**Sequence changes in a nanobody against a CHC2-type zinc finger domain protein from Prevotella**

The surface that the nanobody covers is formed mainly by three neighbouring strand segments of the target, K45 to D47, N51 to Y54 and D59 to G62, bordered by helix residues D4, K7, A8 and D66. It combines a hydrophobic and aromatic patch (L52, W53, Y54) with an acidic edge (D59, E60, D66). The target is the zinc finger CHC2-type domain-containing protein of Prevotella sp. HMSC073D09, possibly a single domain of it. All structures and binding outcomes described here were produced by a structure prediction model; none was measured.

In the starting nanobody, CDR2 residues F52, M54 and K55 were modelled against the central patch, CDR1 residues I28, L29 and I32 lay towards the helix and G61, and CDR3 residues R101 and R103 faced E60. Both chains are numbered sequentially as shown, not by an antibody scheme. Each round was compared with the incumbent, the best design to that point.

Target sequence: MTLDEIKAISIKDYLGSMSIYPIKNYGYYGMYKSPFRNEHTPSFKVDYNQNLWYDFALDEGGSLIDLVMKLHRDIQ

Starting nanobody sequence: QVQLQESGGGLVQAGGSLRLSCAASGGILGLIVMGWFRQAPGKEREFVAASFQMKDKTYYADSVRGRFTISRDNAKNTVYLEMNSLKPEDTAVYYCAAVSRARGEGRSPEDYSFWGQGTQVTVSS

Predicted complex (target, then binder):
Amino acid sequence: MTLDEIKAISIKDYLGSMSIYPIKNYGYYGMYKSPFRNEHTPSFKVDYNQNLWYDFALDEGGSLIDLVMKLHRDIQ
Amino acid sequence: QVQLQESGGGLVQAGGSLRLSCAASGGILGLIVMGWFRQAPGKEREFVAASFQMKDKTYYADSVRGRFTISRDNAKNTVYLEMNSLKPEDTAVYYCAAVSRARGEGRSPEDYSFWGQGTQVTVSS
Repeated sequence: MTLDEIKAISIKDYLGSMSIYPIKNYGYYGMYKSPFRNEHTPSFKVDYNQNLWYDFALDEGGSLIDLVMKLHRDIQ
Repeated sequence: QVQLQESGGGLVQAGGSLRLSCAASGGILGLIVMGWFRQAPGKEREFVAASFQMKDKTYYADSVRGRFTISRDNAKNTVYLEMNSLKPEDTAVYYCAAVSRARGEGRSPEDYSFWGQGTQVTVSS
């Protein structure tokens, strides 16, 4: 899988493949419980049109590649 | 590869207005921050404004607050800079910048991965 093909994968579908779903949908974006930690109040936004995420608790966001890289870093 | 193309620069009288546009192309990924910097001859590139879409926030340099307005059309991956009450001190090359990963407010050039070629704005008295 090339870098360009990875960039095209939707964050929604990636998270769905891990059984991670939005707590609330607002049409073009959804609010999730952050995949980086356990939390009750969703603080993780995924914009389906721009294919971007933002974690409001961390004040950090990015693309699917950034999400995957950060999840690997957190395991370490 | 993301490419940024500025347009809308030119010569304008002091007190006048200009609208700059910057269109992003060539990438599939969205751009979490798009912003504007400017550089006058012999000076360092300075921050003007940033649009941080995911936070629904805009940020301005103090020197332009109240006179300049940044806005963004996400469907076109385009950012605009509406410049009003222009002064000779606003004369510079204006650069569009963007990045797909961000923290903070995007006020430093080092926060951005992609840059346009610049458009000249000249404000005469």

1. Round 1 combined L31P + F52M + R103P. In the incumbent, L31 made only marginal contact with Q50 and L52, F52 packed against Y54, and R103 formed a salt bridge with E60. In the presence of L31P + F52M + R103P, binding to the target appeared diminished in the prediction, and the starting design remained the incumbent. The new side chains had no reliably modelled placement. Loss of the positive charge opposite E60 may have contributed, but the three mutations were not separated.

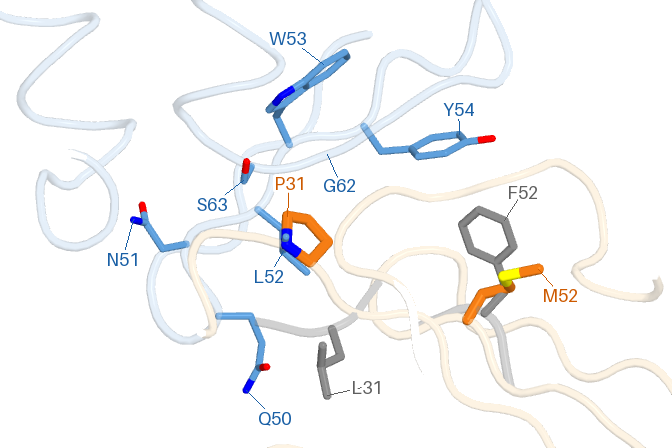
Close-up of L31P and F52M, with the variant laid onto the earlier design's pose, the old side chains in gray, the new ones in orange and target residues Q50, N51, L52, W53, Y54, G62 and S63 in blue. Dashes in these pictures mark polar contacts in a single prediction; the discussion ignores those that don't recur across predictions.

2. Round 2 tested M54D alone. M54, in CDR2, packed against K45, D47, L52, W53 and Y54, while its backbone hydrogen-bonded to K45. Once the M54D variant was considered, binding was expected to decrease relative to the incumbent, which was kept. No dependable position was obtained for D54. A likely reason is that a negative charge is poorly suited to a hydrophobic patch that also has the acidic D47 beside it.

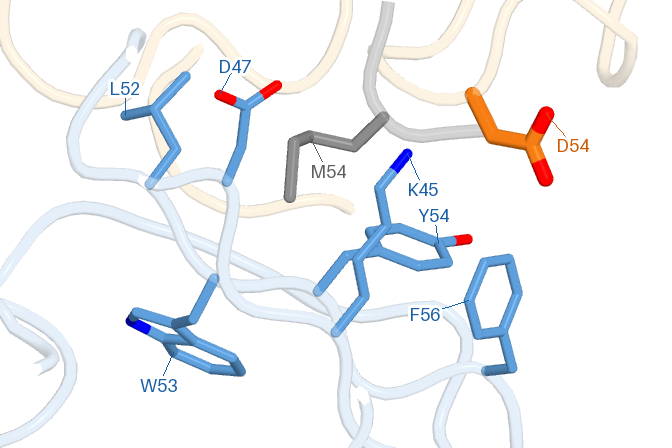
Close-up of M54D with target residues K45, D47, L52, W53, Y54 and F56.

3. Round 3 combined L29N + R103K. L29 packed against K7 of the target, and R103 packed against and formed a salt bridge with E60. The L29N + R103K variant was scored against the incumbent, and its predicted binding was judged better; it became the new incumbent. N29 now packed against S63, while K103 made only slight contact with L58, D59 and E60. The polar N29 may suit the polar S63, but the gain cannot be assigned to either mutation.

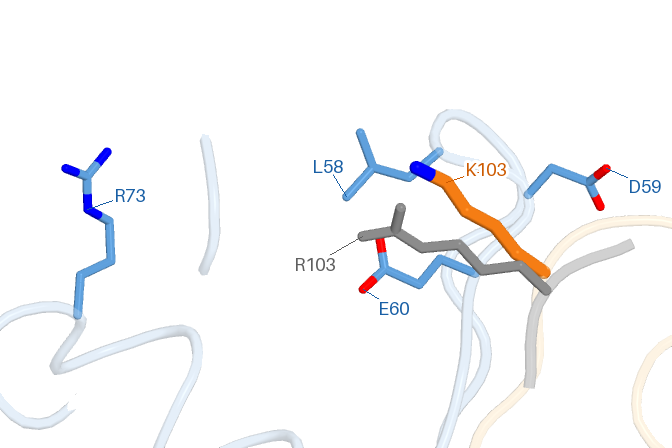
Close-up of R103K with target residues L58, D59, E60 and R73.

4. Round 4 combined F52A + K55N + G104N. F52 packed against Y54, K55 packed against Y54 and F56 and formed a salt bridge with D59, and the backbone of G104 hydrogen-bonded to that of D59. Summary: F52A + K55N + G104N and predicted binding to the target. Direction: steeply downward. The incumbent stood, and the model gave no trustworthy contacts for the replacements. N55 lacks the positive charge that K55 offered D59, a plausible part of the loss, though the mutations were tested only together.

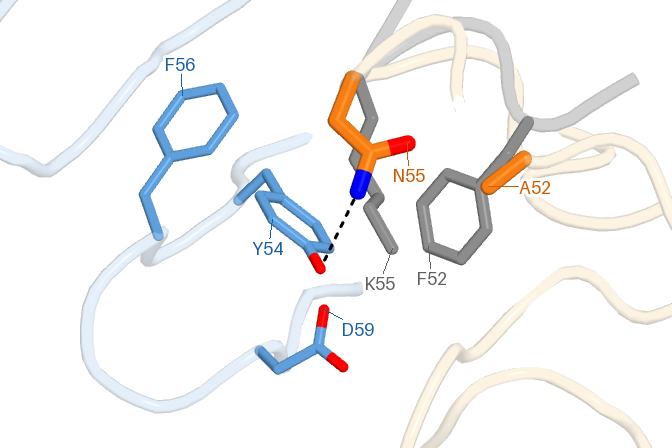
Close-up of K55N and F52A with target residues Y54, F56 and D59.

5. Round 5 combined M54A + K103N + G104R. M54 held its broad contacts with K45, D47, L52, W53 and Y54, K103 lay loosely near L58, D59 and E60, and G104 kept its backbone pairing with D59. With M54A + K103N + G104R introduced, the predicted affinity of the nanobody for the target fell greatly, and the incumbent was retained. The new residues could not be placed with confidence. Alanine is much smaller than methionine and would probably cover less of the hydrophobic patch, but its share of the loss is unknown.

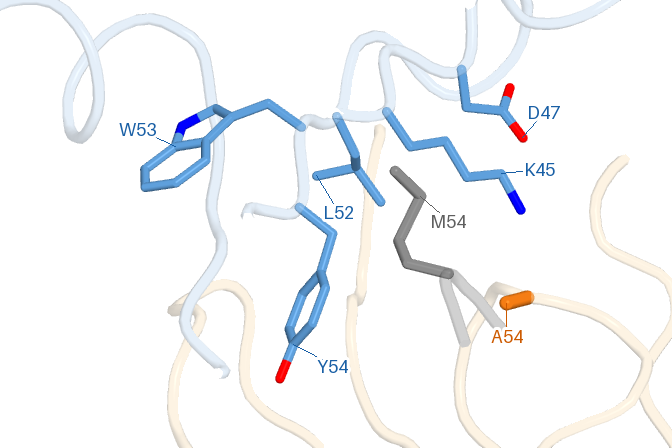
Close-up of M54A, laid onto the earlier design's pose, with target residues K45, D47, L52, W53 and Y54.

6. Round 6 combined F52L + R101T + G104D. F52 packed against Y54, R101 formed a salt bridge with E60 and packed against D66, and G104 paired through its backbone with D59. In our computational screen, F52L + R101T + G104D was predicted to weaken binding severely, leaving the incumbent in place. No firm contacts emerged for the three new residues. D104 would bring a negative charge close to D59, which may have been unfavourable, but the individual effects remain unresolved.

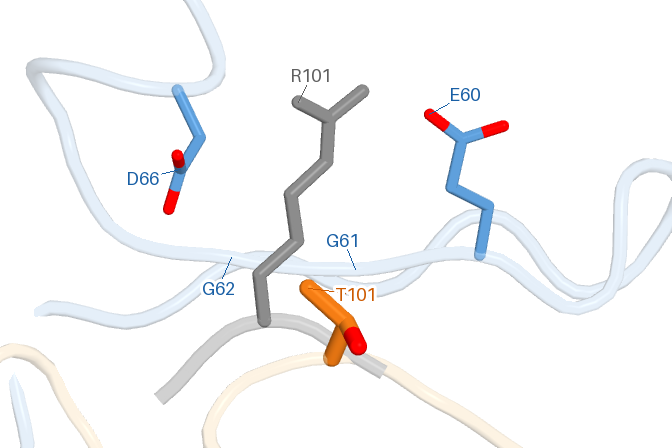
Close-up of R101T with target residues E60, G61, G62 and D66.

7. Round 7 combined I28V + R101V. I28 packed against K7, and R101 again formed its salt bridge with E60 and packed against D66. In the presence of I28V + R101V, predicted binding to the target appeared greatly diminished, and the incumbent was unchanged. Neither valine had a well-supported placement. V101 cannot form a salt bridge with E60, which is a reasonable partial explanation, although I28V was not tested separately.

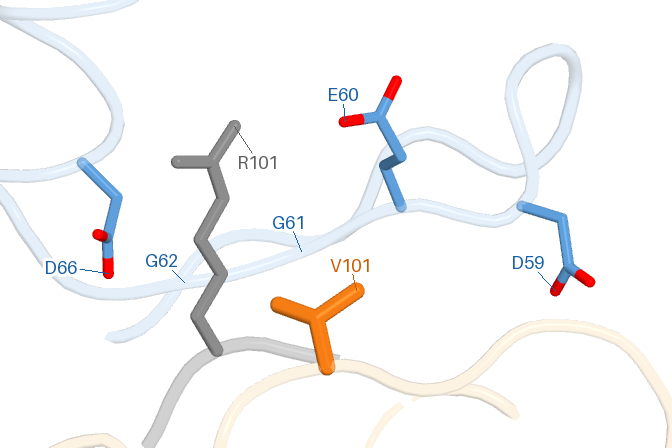
Close-up of R101V with target residues D59, E60, G61, G62 and D66.

8. Round 8 tested I28M alone. I28 packed against K7. Once the I28M variant was considered, binding was expected to stay about level with the incumbent, which was kept. M28 also packed against K7, while framework residue N74 lost its contact with Q50. Both side chains are hydrophobic, which probably explains the small effect.

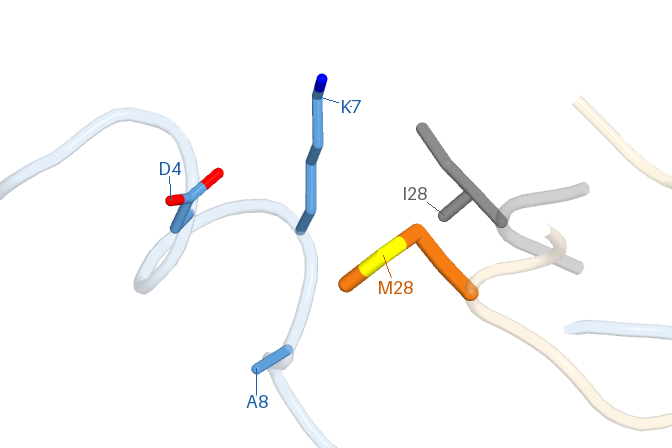
Close-up of I28M with target residues D4, K7 and A8.

9. Round 9 tested G30K alone. G30, in CDR1, only grazed Q50 and L52. The G30K variant was scored against the incumbent, and its predicted binding was judged worse; the incumbent stayed. K30 did pack against Q50 and L52, and Q53 gained packing against Q50. However, N29 lost S63, N74 lost Q50, and the nanobody's R101 now lay near the target's R73. That proximity of like charges may have outweighed the added contacts.

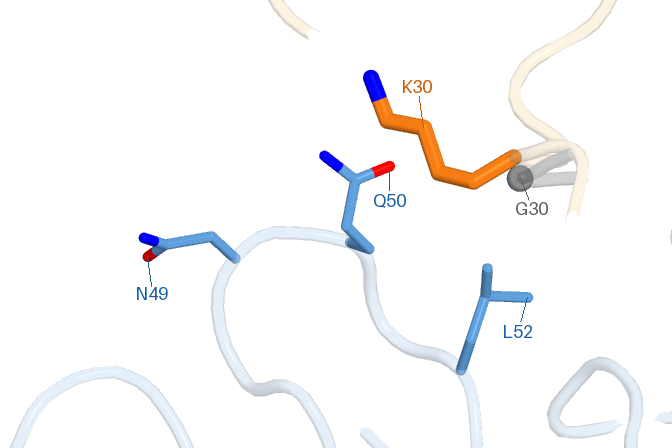
Close-up of G30K with target residues N49, Q50 and L52.

10. Round 10 tested I28Y alone, again at the residue packed against K7. Summary: I28Y and predicted binding to the target. Direction: none of note. The incumbent was retained. Y28 packed against K7 as I28 had, so this contact apparently tolerates an aromatic side chain as well as an aliphatic one.

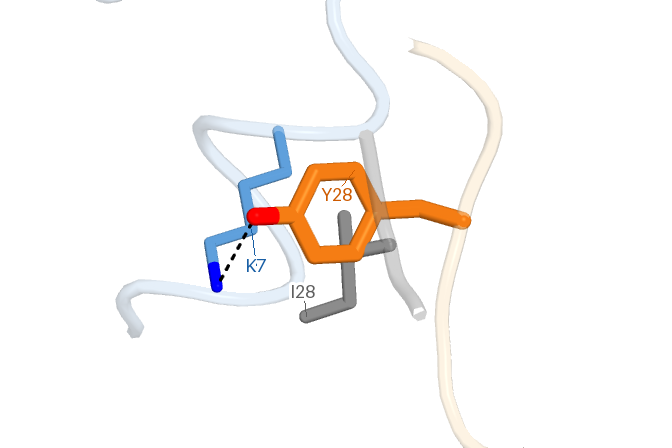
Close-up of I28Y with target residue K7.

11. Round 11 combined M54Y + S100R. M54 occupied the patch formed by K45, D47, L52, W53 and Y54, and S100, in CDR3, lightly touched G61, G62, S63 and D66. With M54Y + S100R introduced, the predicted affinity for the target fell sharply, and the incumbent held. Neither replacement had a pose that could be relied on. Both new side chains are larger than the old ones and may have been hard to accommodate, but the pair was not separated.

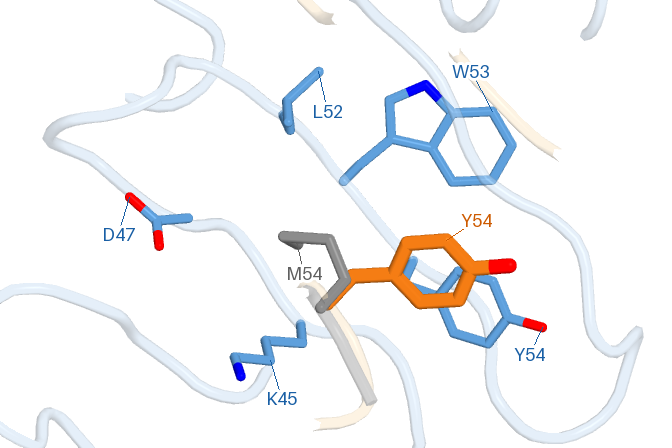
Close-up of M54Y, laid onto the earlier design's pose, with target residues K45, D47, L52, W53 and Y54.

12. Round 12 combined Q53N + R101L + A102L. Q53 hydrogen-bonded to D47, R101 formed a salt bridge with E60 and packed against D66, and the backbone of A102 paired with that of G61. In our computational screen, Q53N + R101L + A102L was predicted to weaken binding by a wide margin, and the incumbent remained. The modelled interface was too uncertain to assign new contacts. L101 lacks the charge that R101 directed at E60, one possible cause among three mutations.

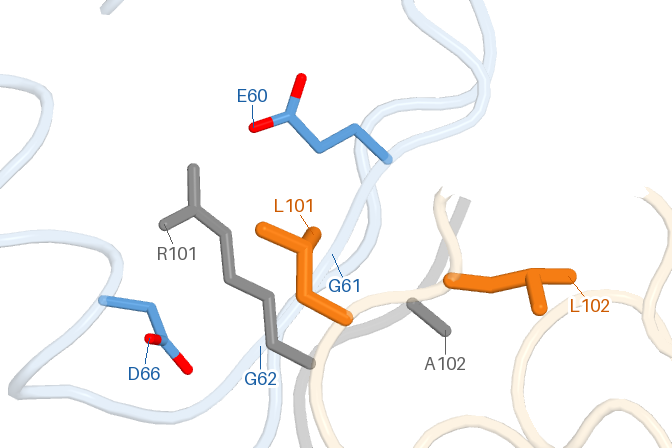
Close-up of R101L and A102L with target residues E60, G61, G62 and D66.

13. Round 13 tested F52H alone. F52 packed against Y54. In the presence of F52H, predicted binding to the target appeared greatly enhanced, and this variant became the new incumbent. H52 kept the packing against Y54 and added a hydrogen bond to it. Elsewhere, I32 gained G62, R101 gained a hydrogen bond to the backbone of G61, and N29 moved from S63 to K7; I28 lost K7 and N74 lost Q50. Histidine is both aromatic and polar, which probably suits tyrosine.

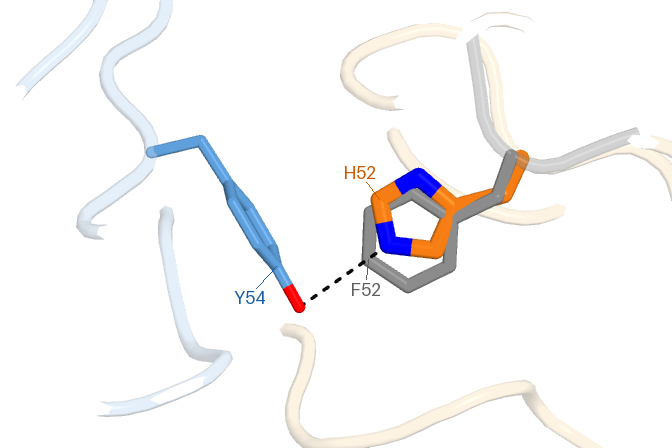
Close-up of F52H with target residue Y54.

14. Round 14 combined D56P + K103W. D56, in CDR2, formed a salt bridge with K45, and K103 by now packed against E60 and formed a salt bridge with it. Once the D56P + K103W variant was considered, binding was expected to decrease greatly relative to the incumbent, which was kept. No secure contacts were modelled for P56 or W103. Each mutation removes a charge that faced an opposite one, a likely but unseparated cause.

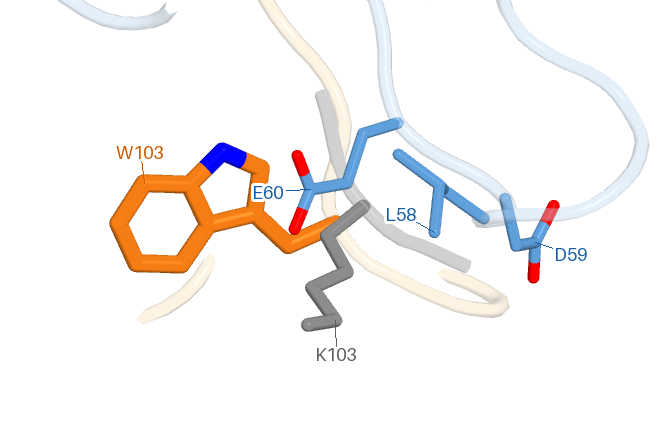
Close-up of K103W with target residues L58, D59 and E60.

15. Round 15 combined I32L + K103R. I32 packed against L52, Y54, G61 and G62, and K103 packed against and formed a salt bridge with E60. The I32L + K103R variant was scored against the incumbent, and its predicted binding was judged worse; the incumbent was unchanged. L32 retained only Y54 and G61, and R103 packed against E60 without the salt bridge. M54 gained V46, but the hydrogen bonds from H52 to Y54 and from R101 to G61 were lost. These losses fit the result without showing which mutation caused it.

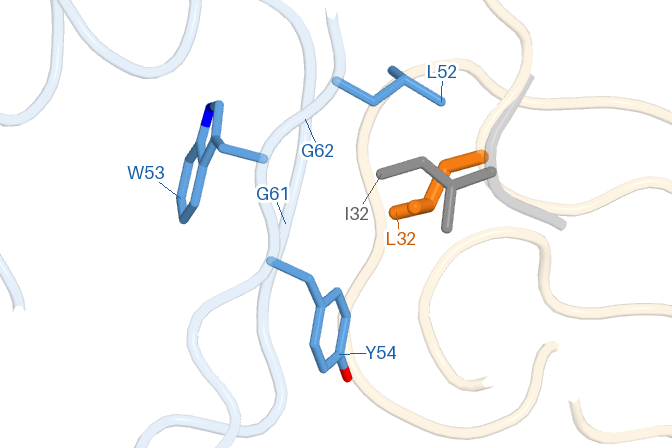
Close-up of I32L with target residues L52, W53, Y54, G61 and G62.

16. Round 16 combined I32L + K55R + R101H. I32 had the same four contacts, K55 packed against Y54 and formed a salt bridge with D59, and R101 contacted E60, G61 and D66 but lay near the like-charged K70. Summary: I32L + K55R + R101H and predicted binding to the target. Direction: upward. This variant became the new incumbent. L32 packed only against G61. R55 kept both K55 contacts and added a hydrogen bond to Y54, while H101 hydrogen-bonded to E60 and D66 and packed against G62 and D66. I28 gained D4, K7 and A8; H52 lost its hydrogen bond, and K103 its salt bridge. The added polar contacts may outweigh those losses, but no single mutation can be credited.

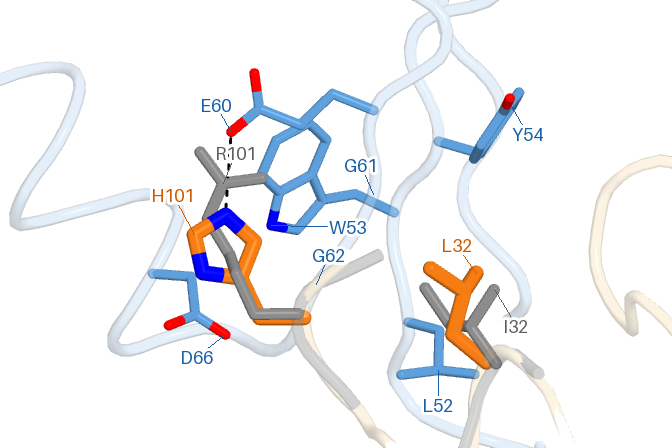
Close-up of R101H and I32L with target residues L52, W53, Y54, E60, G61 and G62, and D66.

The round 16 variant was the overall best, with predicted binding far better than that of the starting design. It carries L29N, I32L, F52H, K55R, R101H and R103K.

Final nanobody sequence: QVQLQESGGGLVQAGGSLRLSCAASGGINGLLVMGWFRQAPGKEREFVAASHQMRDKTYYADSVRGRFTISRDNAKNTVYLEMNSLKPEDTAVYYCAAVSHAKGEGRSPEDYSFWGQGTQVTVSS

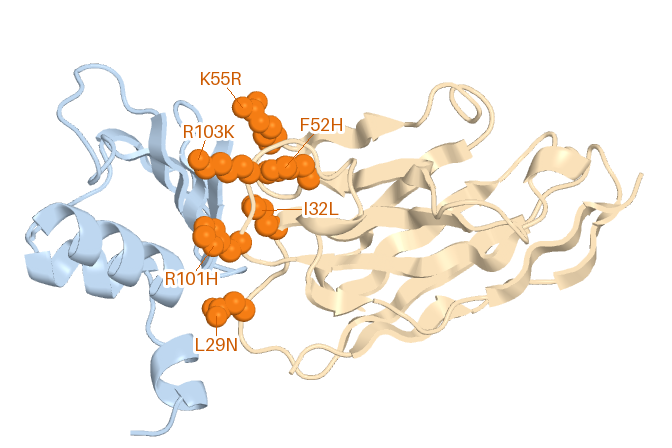
The whole final complex, with the target in pale blue, the nanobody in pale orange and the side chains that differ from the start as orange spheres.

**What this target wants from a binder**

The predictions favor a CDR2 that covers the strand patch. Position 54 appears to need a medium-sized hydrophobic side chain: M54D alone was unfavourable, and M54A and M54Y failed in combinations. Position 52 favors histidine, the clearest single-mutation result; methionine, alanine and leucine appeared only in losing combinations. Position 55 favors a positive charge facing D59, with arginine present in the best design.

In CDR3, position 101 seems to need a side chain that makes polar contact with E60 and D66. Arginine and histidine both did so, whereas threonine, valine and leucine accompanied large losses. A positive residue at 103 suits E60, although arginine and lysine were never compared alone. G104 is best left unchanged, since every combination that altered it fared far worse.

In CDR1, position 28 tolerates isoleucine, methionine or tyrosine against K7, and leucine at 32 is acceptable in the right context. The predictions advise against lysine at 30, a negative charge at 54, and the loss of charges that face opposite charges on the target. Where mutations came together, these lessons remain provisional.